A protein that handles phosphate offers a binder an awkward surface. Basic side chains and histidines cluster together, with aromatic rings, prolines and carboxylates close by, so a partner must pair charges and cover nonpolar patches at once, without stranding polar groups away from water. The target here is a phosphohistidine phosphatase from Bacteroidota, possibly one domain of a larger protein, and the binder is a helical miniprotein of 93 residues. All structures and binding outcomes below are computational predictions, and none comes from an assay.

Target sequence: MKQLIIFRHGKAEQNTMAIDDYDRELTERGKRNANDMGAFILKKAGVPDLILSSSAKRAHQTAIIAAKSIGYPENEIQTDQNLYFAPERWIMNVLSKLPDNINSCIFVGHNPGLTDLINSLGVQLDNLPTASTACFEFNVDSWREVSTDQANFKWLKIAKEL

Starting binder sequence: EEEEEESEEDEEIDEEIYRILQGLTAREFFRFADEAVEVLAANGADLTSEEAIRLKQRFREGENGEFPDDDDLNELKMYFFMLIRRFRRQLRQ

The predicted pose of the binder on its target:
Amino acid sequence: MKQLIIFRHGKAEQNTMAIDDYDRELTERGKRNANDMGAFILKKAGVPDLILSSSAKRAHQTAIIAAKSIGYPENEIQTDQNLYFAPERWIMNVLSKLPDNINSCIFVGHNPGLTDLINSLGVQLDNLPTASTACFEFNVDSWREVSTDQANFKWLKIAKEL
Amino acid sequence: EEEEEESEEDEEIDEEIYRILQGLTAREFFRFADEAVEVLAANGADLTSEEAIRLKQRFREGENGEFPDDDDLNELKMYFFMLIRRFRRQLRQ
């Protein structure tokens, strides 16, 4: 059994010409929502084996804040700059290479790739809001065996509903 | 030296493209991006036919209505910028 929690980063400060998009930070609301969603994840799914994040500042901050609420060590969070605005195919490819001793993974990233991924896993969704999550499970023993036609939808939780 | 000079030139072009995209209104961006996606796909960008169709649907929906979240236009612009940047880097190989 493999579990994937898809997590769009929290709301970030407005894009300005003075700050590169990669370096934009979470708003105070974005931080609160990440904290509350981390608590929700802990209650619904427990502590994950891996938190994997885009290295963009807002995604990494979301992962750090959620990890604190979950009780996941900050220094064990993995980041990858290739996940910055990665298309759905790229995200699936990275997931397929995860070690098999990882049974549960939280992935923190960006739209449209995350919304595309949720749709490809069988849930019709126009747009995943910031700081919102979707959980899928796969009845497989290896991440290499994960495919979009094997996904079992567990929940979609929008930050405003917390 | 020659290799370094080309790299700096590419970065300047990337920055110019970034500034242009960020300065577009939503309507201007959707019109430009809708046409450009087909050109990118036809010329070997790392973009599947399904991805191109889905992007075009988002652009058309954006032209006909509002996006659900303030950040969504920015993320579409950035996704598109990264697609162009990857394609330009691919052509330099």

In the starting model, the binder's fourth helix lies across the target's Arg8, His9, Phe85 and Pro112. The third helix reaches the target's Arg89 and Asp116. Each mutant is built on the best design so far, called the baseline, and compared with it.

Applied to the starting binder, Tyr18Asn + Arg58Lys + Asn74Ser is predicted to be highly detrimental to binding. The binder's Arg58, in helix 3, lies against the target's Pro112 and forms a salt bridge with Asp116, whereas lysine holds no steady contact. Asn74, in helix 4, hydrogen-bonds to the target's Asn15 and Asp21, but the shorter serine only grazes Asp21 and Arg24. Position 18, in helix 1, loses an already faint contact. The lost polar pairings probably matter, although no single mutation can be blamed.

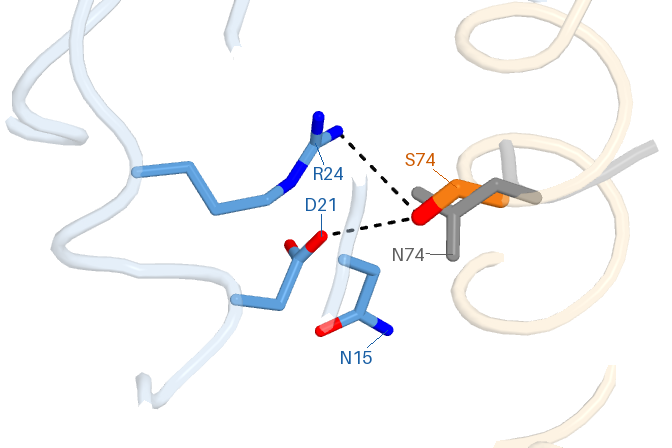
Asn74Ser near the target's Asn15, Asp21 and Arg24, with the old side chain in gray, the new one in orange and target residues in blue. Each close-up shows one of several predicted models, with close polar atoms joined by dashes; some don't hold up in repeat predictions, and the text doesn't count them.

Arg19Leu + Leu47Trp + Tyr79Leu is worth a look, because it is predicted to impair binding severely. The mutant finds no reliable placement on the target. In the baseline, Arg19 of helix 1 and Leu47 of a loop are peripheral, while Tyr79 of helix 4 rests on the target's Phe85, Pro87 and Pro112. An aromatic face stacks well against proline rings, and leucine cannot reproduce it. That is a plausible cause, but the bulky new tryptophan could also interfere.

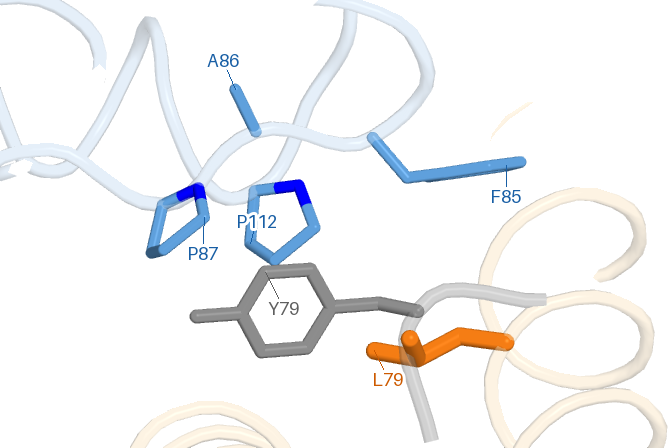
Tyr79Leu beside the target's Phe85, Ala86, Pro87 and Pro112.

Asp69Glu + Glu75Lys + Tyr79Asn, within the binding region, strongly disfavors binding in the model. Again no dependable complex emerges. The binder's Glu75, in helix 4, normally pairs with the target's Arg8 and hydrogen-bonds to His9 and the backbone of Asn111. Lysine would bring a positive charge into this basic pocket, while asparagine at 79 would remove the aromatic packing. Either could suffice, and the loop residue Asp69, which only brushes the target's Thr130, seems less likely to matter.

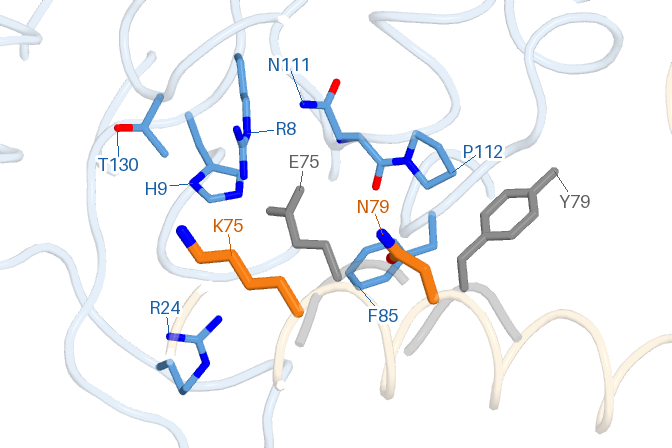
Glu75Lys and Tyr79Asn laid onto the earlier design's pose, near the target's Arg8, His9, Phe85, Asn111 and Pro112.

For Glu51Met, predicted affinity falls far below the baseline. Glu51, in helix 3, both lies along the target's Arg89 and forms a salt bridge with it. Methionine offers similar length without the charge, and the model can no longer place the binder with confidence. Since this mutation stands alone, it suggests that the carboxylate helps fix the binder's position.

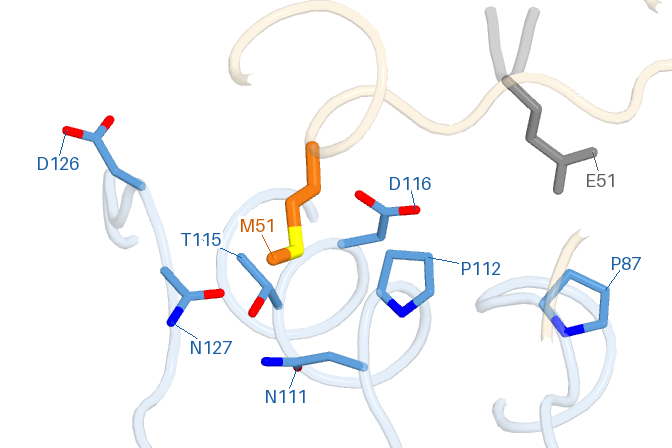
Glu51Met laid onto the earlier design's pose, with target residues including Pro87, Pro112, Thr115 and Asp116.

The Tyr18Leu + Glu51Ile + Arg58Ala mutant is likely to bind much less avidly than the baseline. It too lacks a credible bound arrangement. Helix 3 gives up the side chains that pair with the target's Arg89 and Asp116. Because replacing Glu51 alone is already so damaging, the result says little about the binder's Tyr18 or Arg58. The starting design remains the baseline.

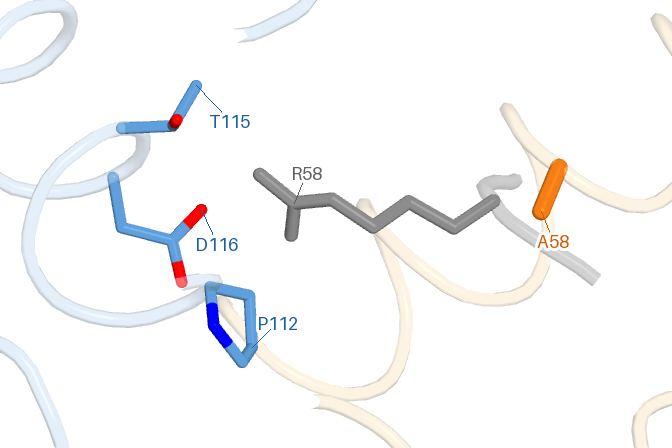
Arg58Ala laid onto the earlier design's pose, near the target's Pro112, Thr115 and Asp116.

Relative to the baseline, Asp71Glu is predicted to favor complex formation. Near the start of helix 4, aspartate pairs with the target's Lys11. Glutamate, longer by one methylene, instead packs against His9 and forms salt bridges with the target's Arg24 and Arg58. The binder's Glu75 also gains a bridge to that same target Arg58, although the binder's Arg86 loses a hydrogen bond to the backbone of the target's Phe85. The extra reach apparently delivers the charge into the arginine cluster, a setting well suited to anions. This mutant becomes the baseline.

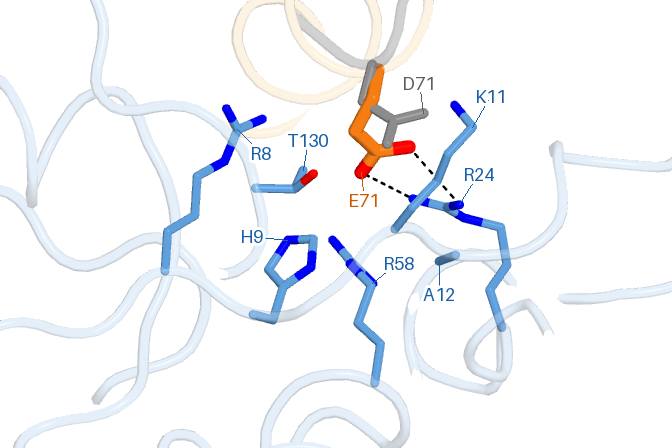
Asp71Glu among the target's Arg8, His9, Lys11, Arg24, Arg58 and Thr130.

Applied to this new baseline, Glu75Asp is predicted to be beneficial for binding. Glutamate here bridges the target's Arg8 and Arg58 and hydrogen-bonds to His9, His110 and the backbone of Asn111. Aspartate keeps only the Arg8 bridge and the packing against Phe85 and Asn111, so the contacts alone do not explain the gain. Perhaps a shorter, less flexible acid fits more easily now that Glu71 occupies the same pocket. The mutation is carried forward.

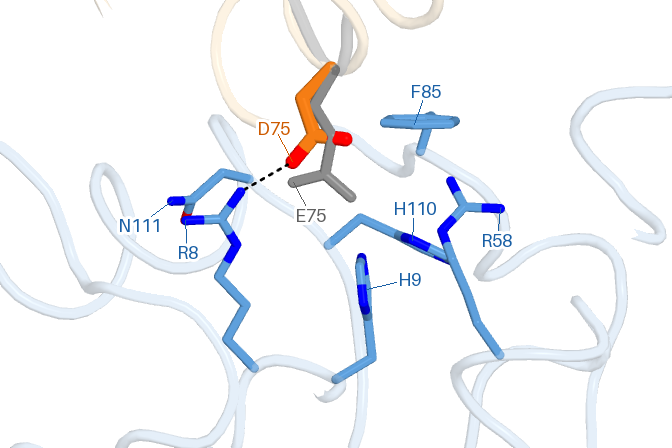
Glu75Asp with the target's Arg8, His9, Arg58, Phe85, His110 and Asn111.

Glu1Asn + Glu61Lys + Asp70Pro merits a look, because it is predicted to improve binding. Position 61, in helix 3, has no steady contact as glutamate, but as lysine it forms a salt bridge with the target's Asp126. Position 70 skims the target's Gln14 before and after; it begins helix 4, where proline is often well tolerated and can stiffen the backbone. The terminal residue has no lasting contact in either form. The new bridge is the most visible explanation, though its share is not isolated. All three mutations join the baseline.

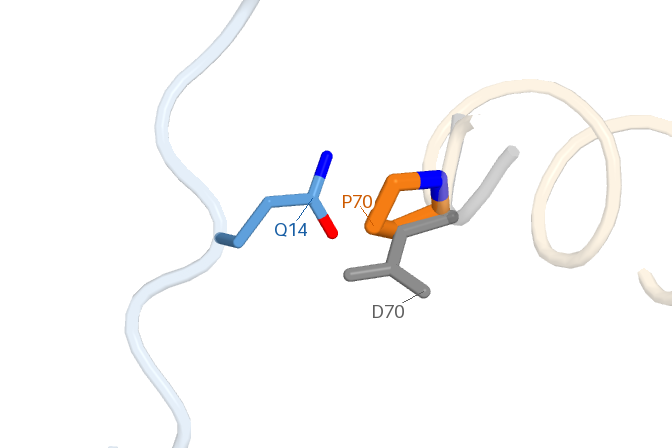
Asp70Pro next to the target's Gln14.

Asn74Thr + Met78Val + Phe81Ile, all within helix 4, disfavors binding in the model. Thr74 hydrogen-bonds to the target's Gln14 in place of Asp21. Met78 spans the target's Asp21, Tyr84 and Phe85, but valine no longer reaches Tyr84. Ile81 gains only a glancing touch on the target's Ala18. Helix 1 picks up new contacts, yet the binder's Tyr18 loses the hydrogen bond it makes in the baseline to the backbone of Asp21. All three new residues are β-branched, which may also weaken the helix.

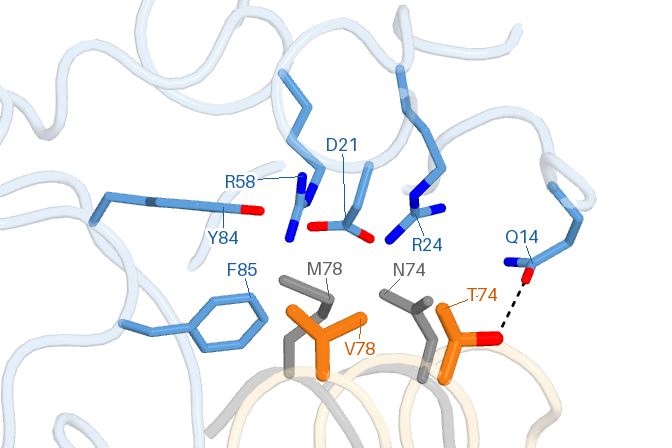
Met78Val and Asn74Thr near the target's Gln14, Asp21, Arg24, Arg58, Tyr84 and Phe85.

With Asn74Thr alone, predicted affinity is also diminished. The same exchange of the target's Asp21 for Gln14 occurs, and the binder's Tyr18 again loses its backbone hydrogen bond. New salt bridges from the binder's Asp75 to the target's Arg24 and Arg58 do not compensate. This mutation is thus enough to cause a loss, and together with the earlier serine mutant it suggests that the asparagine amide reaches Asp21 in a way that short hydroxyl side chains cannot.

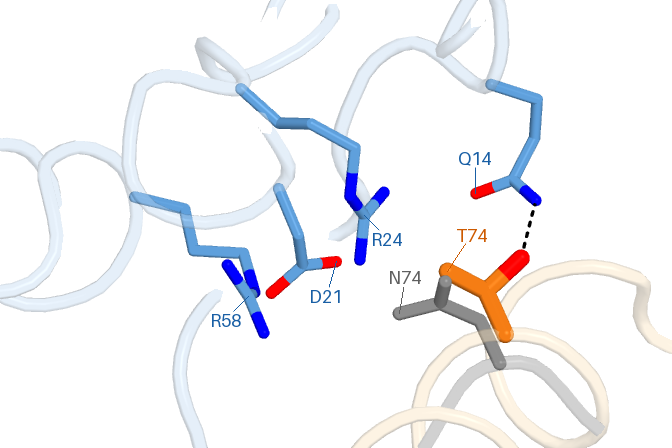
Asn74Thr near the target's Gln14, Asp21, Arg24 and Arg58.

The Met78Tyr mutant is expected to bind far less avidly than the baseline. Tyrosine touches the same target residues as methionine, namely Asp21, Tyr84 and Phe85. The losses appear elsewhere: the binder's Tyr18, Asp75 and Arg86 lose contacts with the target's Asp21, Asn111 and Pro87, respectively. A rigid ring may prop helix 4 out of position where a flexible chain molds itself to the surface.

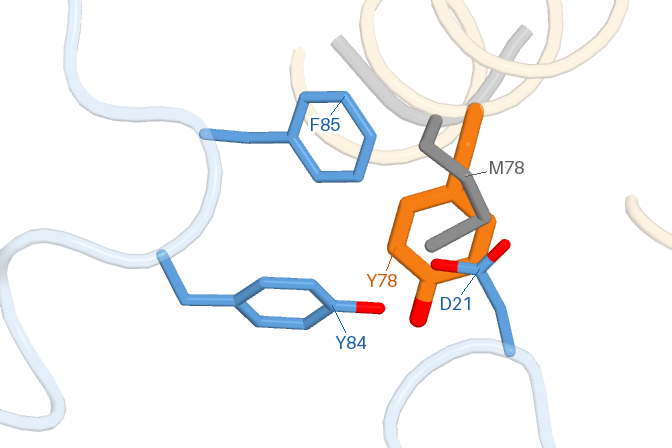
Met78Tyr against the target's Asp21, Tyr84 and Phe85.

Relative to the baseline, Arg86Glu seems in the model to disfavor complex formation. Arg86, late in helix 4, lies against the target's Pro87 and Trp90, and glutamate makes no lasting contact. A flat, positive guanidinium group suits the face of a tryptophan ring, whereas a carboxylate does not. This mutant changes charge and shape together, so it cannot distinguish between them.

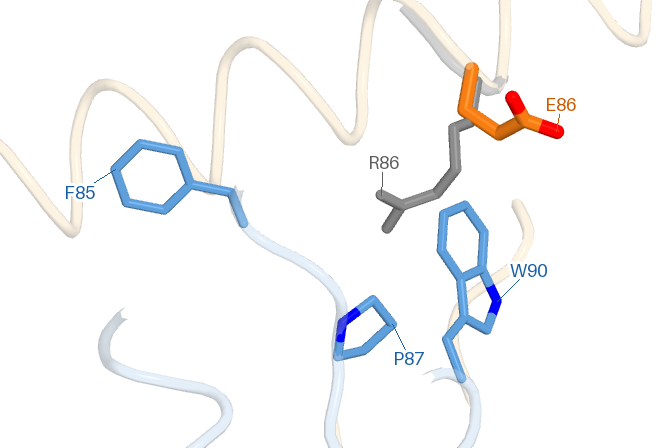
Arg86Glu near the target's Phe85, Pro87 and Trp90.

Applied to this binder, Met82Ala is predicted to be roughly neutral for binding. Met82, in helix 4, packs against the target's Tyr84, and alanine is too short to do so. The contact apparently contributes little, or alanine's strong preference for helices offsets its loss. With no clear gain, the baseline keeps methionine.

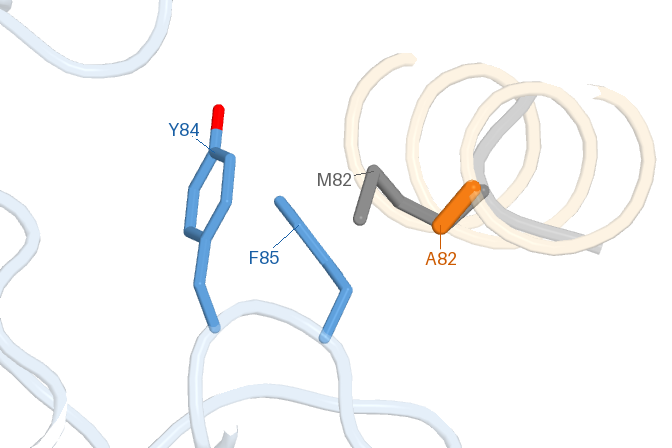
Met82Ala beside the target's Tyr84 and Phe85.

Glu51Val deserves a look, because it is predicted to impair binding greatly. The salt bridge to the target's Arg89 disappears. Valine is found instead against the target's Pro112 and Asp116, with its backbone hydrogen-bonded to Asp116, and the binder's Tyr79 leaves the target's Phe85. Such different neighbors imply that the binder has shifted. As with methionine and isoleucine, a nonpolar residue seems unable to replace the charged anchor.

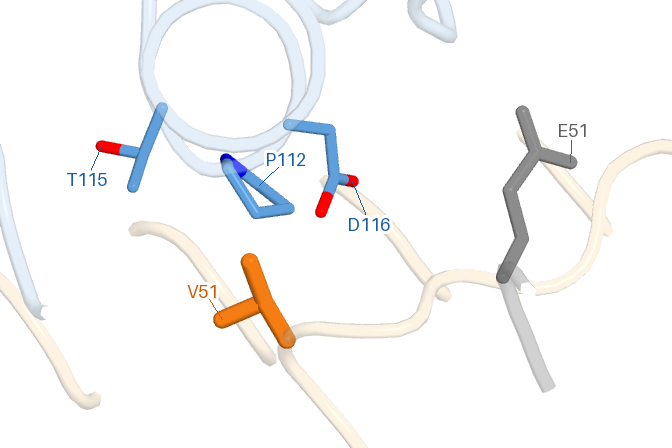
Glu51Val with the old binder laid onto the new pose, near the target's Pro112, Thr115 and Asp116.

Asp75Trp, in the middle of the binding region, strongly disfavors binding in the model. Aspartate pairs with the target's Arg8 and fits against Phe85 and Asn111, whereas the tryptophan mutant yields no trustworthy complex. A large, neutral indole probably both crowds the pocket and leaves Arg8 short of a partner. Only the acids tried at this position support a confident placement.

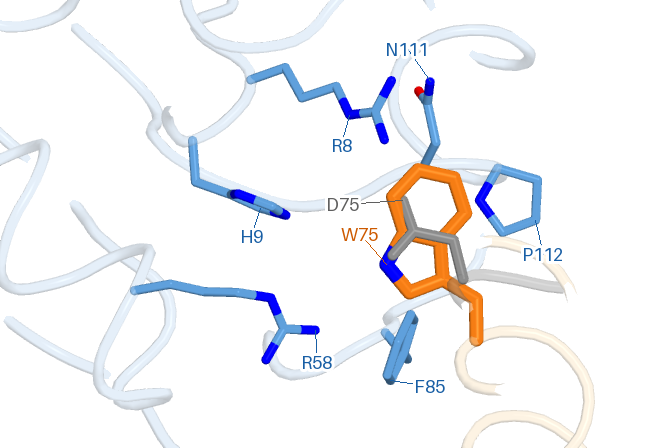
Asp75Trp with the target's Arg8, His9, Arg58, Phe85, Asn111 and Pro112.

For Arg86Lys, predicted affinity is lower than that of the baseline. Lysine keeps the charge but does not hold on to the target's Pro87 and Trp90. Helix 1 gains some contacts, while the binder's Tyr18, Asp75 and Tyr79 lose others. Since both lysine and glutamate fall short, arginine's length and planar head probably matter beyond its charge.

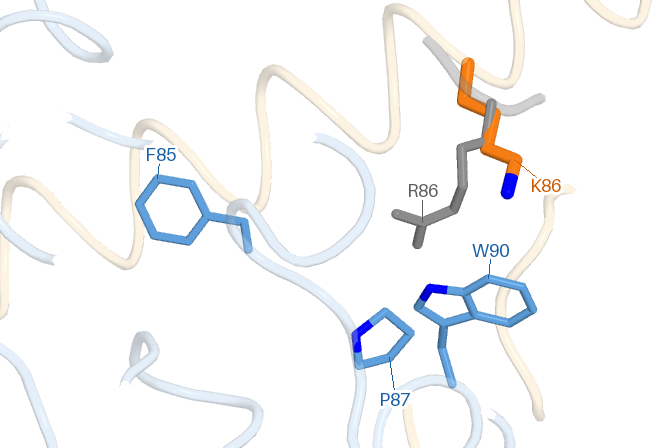
Arg86Lys near the target's Phe85, Pro87 and Trp90.

The best design overall carries Glu1Asn + Glu61Lys + Asp70Pro + Asp71Glu + Glu75Asp. It is predicted to bind far better than the starting design, and its interface is modelled with confidence.

Final binder sequence: NEEEEESEEDEEIDEEIYRILQGLTAREFFRFADEAVEVLAANGADLTSEEAIRLKQRFRKGENGEFPDPEDLNDLKMYFFMLIRRFRRQLRQ

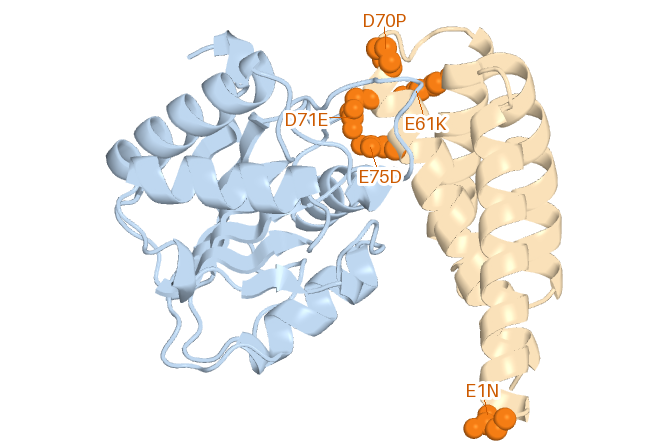
The whole final complex, with the target in pale blue, the binder in pale orange and the side chains that differ from the start as orange spheres.

The predictions favor a binder that fills this target's basic pocket with acids of the appropriate length: glutamate at 71 to reach the target's Arg24 and Arg58, and aspartate at 75, alongside Asp72, to meet Arg8. They also favor keeping the binder's Glu51, which shares the target's Arg89 with Asp46. The target's Asp116 is met by the binder's Arg54 and Arg58, and its Asp126 by Lys61, although none of these is tested alone.

Around these charges, the models prefer asparagine at 74 for the target's Asp21, flexible methionine at 78 against Tyr84 and Phe85, and arginine at 86 against Pro87 and Trp90. Tyrosine at 79 appears to suit Phe85 and the neighboring prolines, on evidence from combined mutations only, while position 82 tolerates trimming. The predictions argue against nonpolar residues at 51, bulk or positive charge at 75, short hydroxyl side chains at 74, a tyrosine ring at 78, and lysine or glutamate at 86.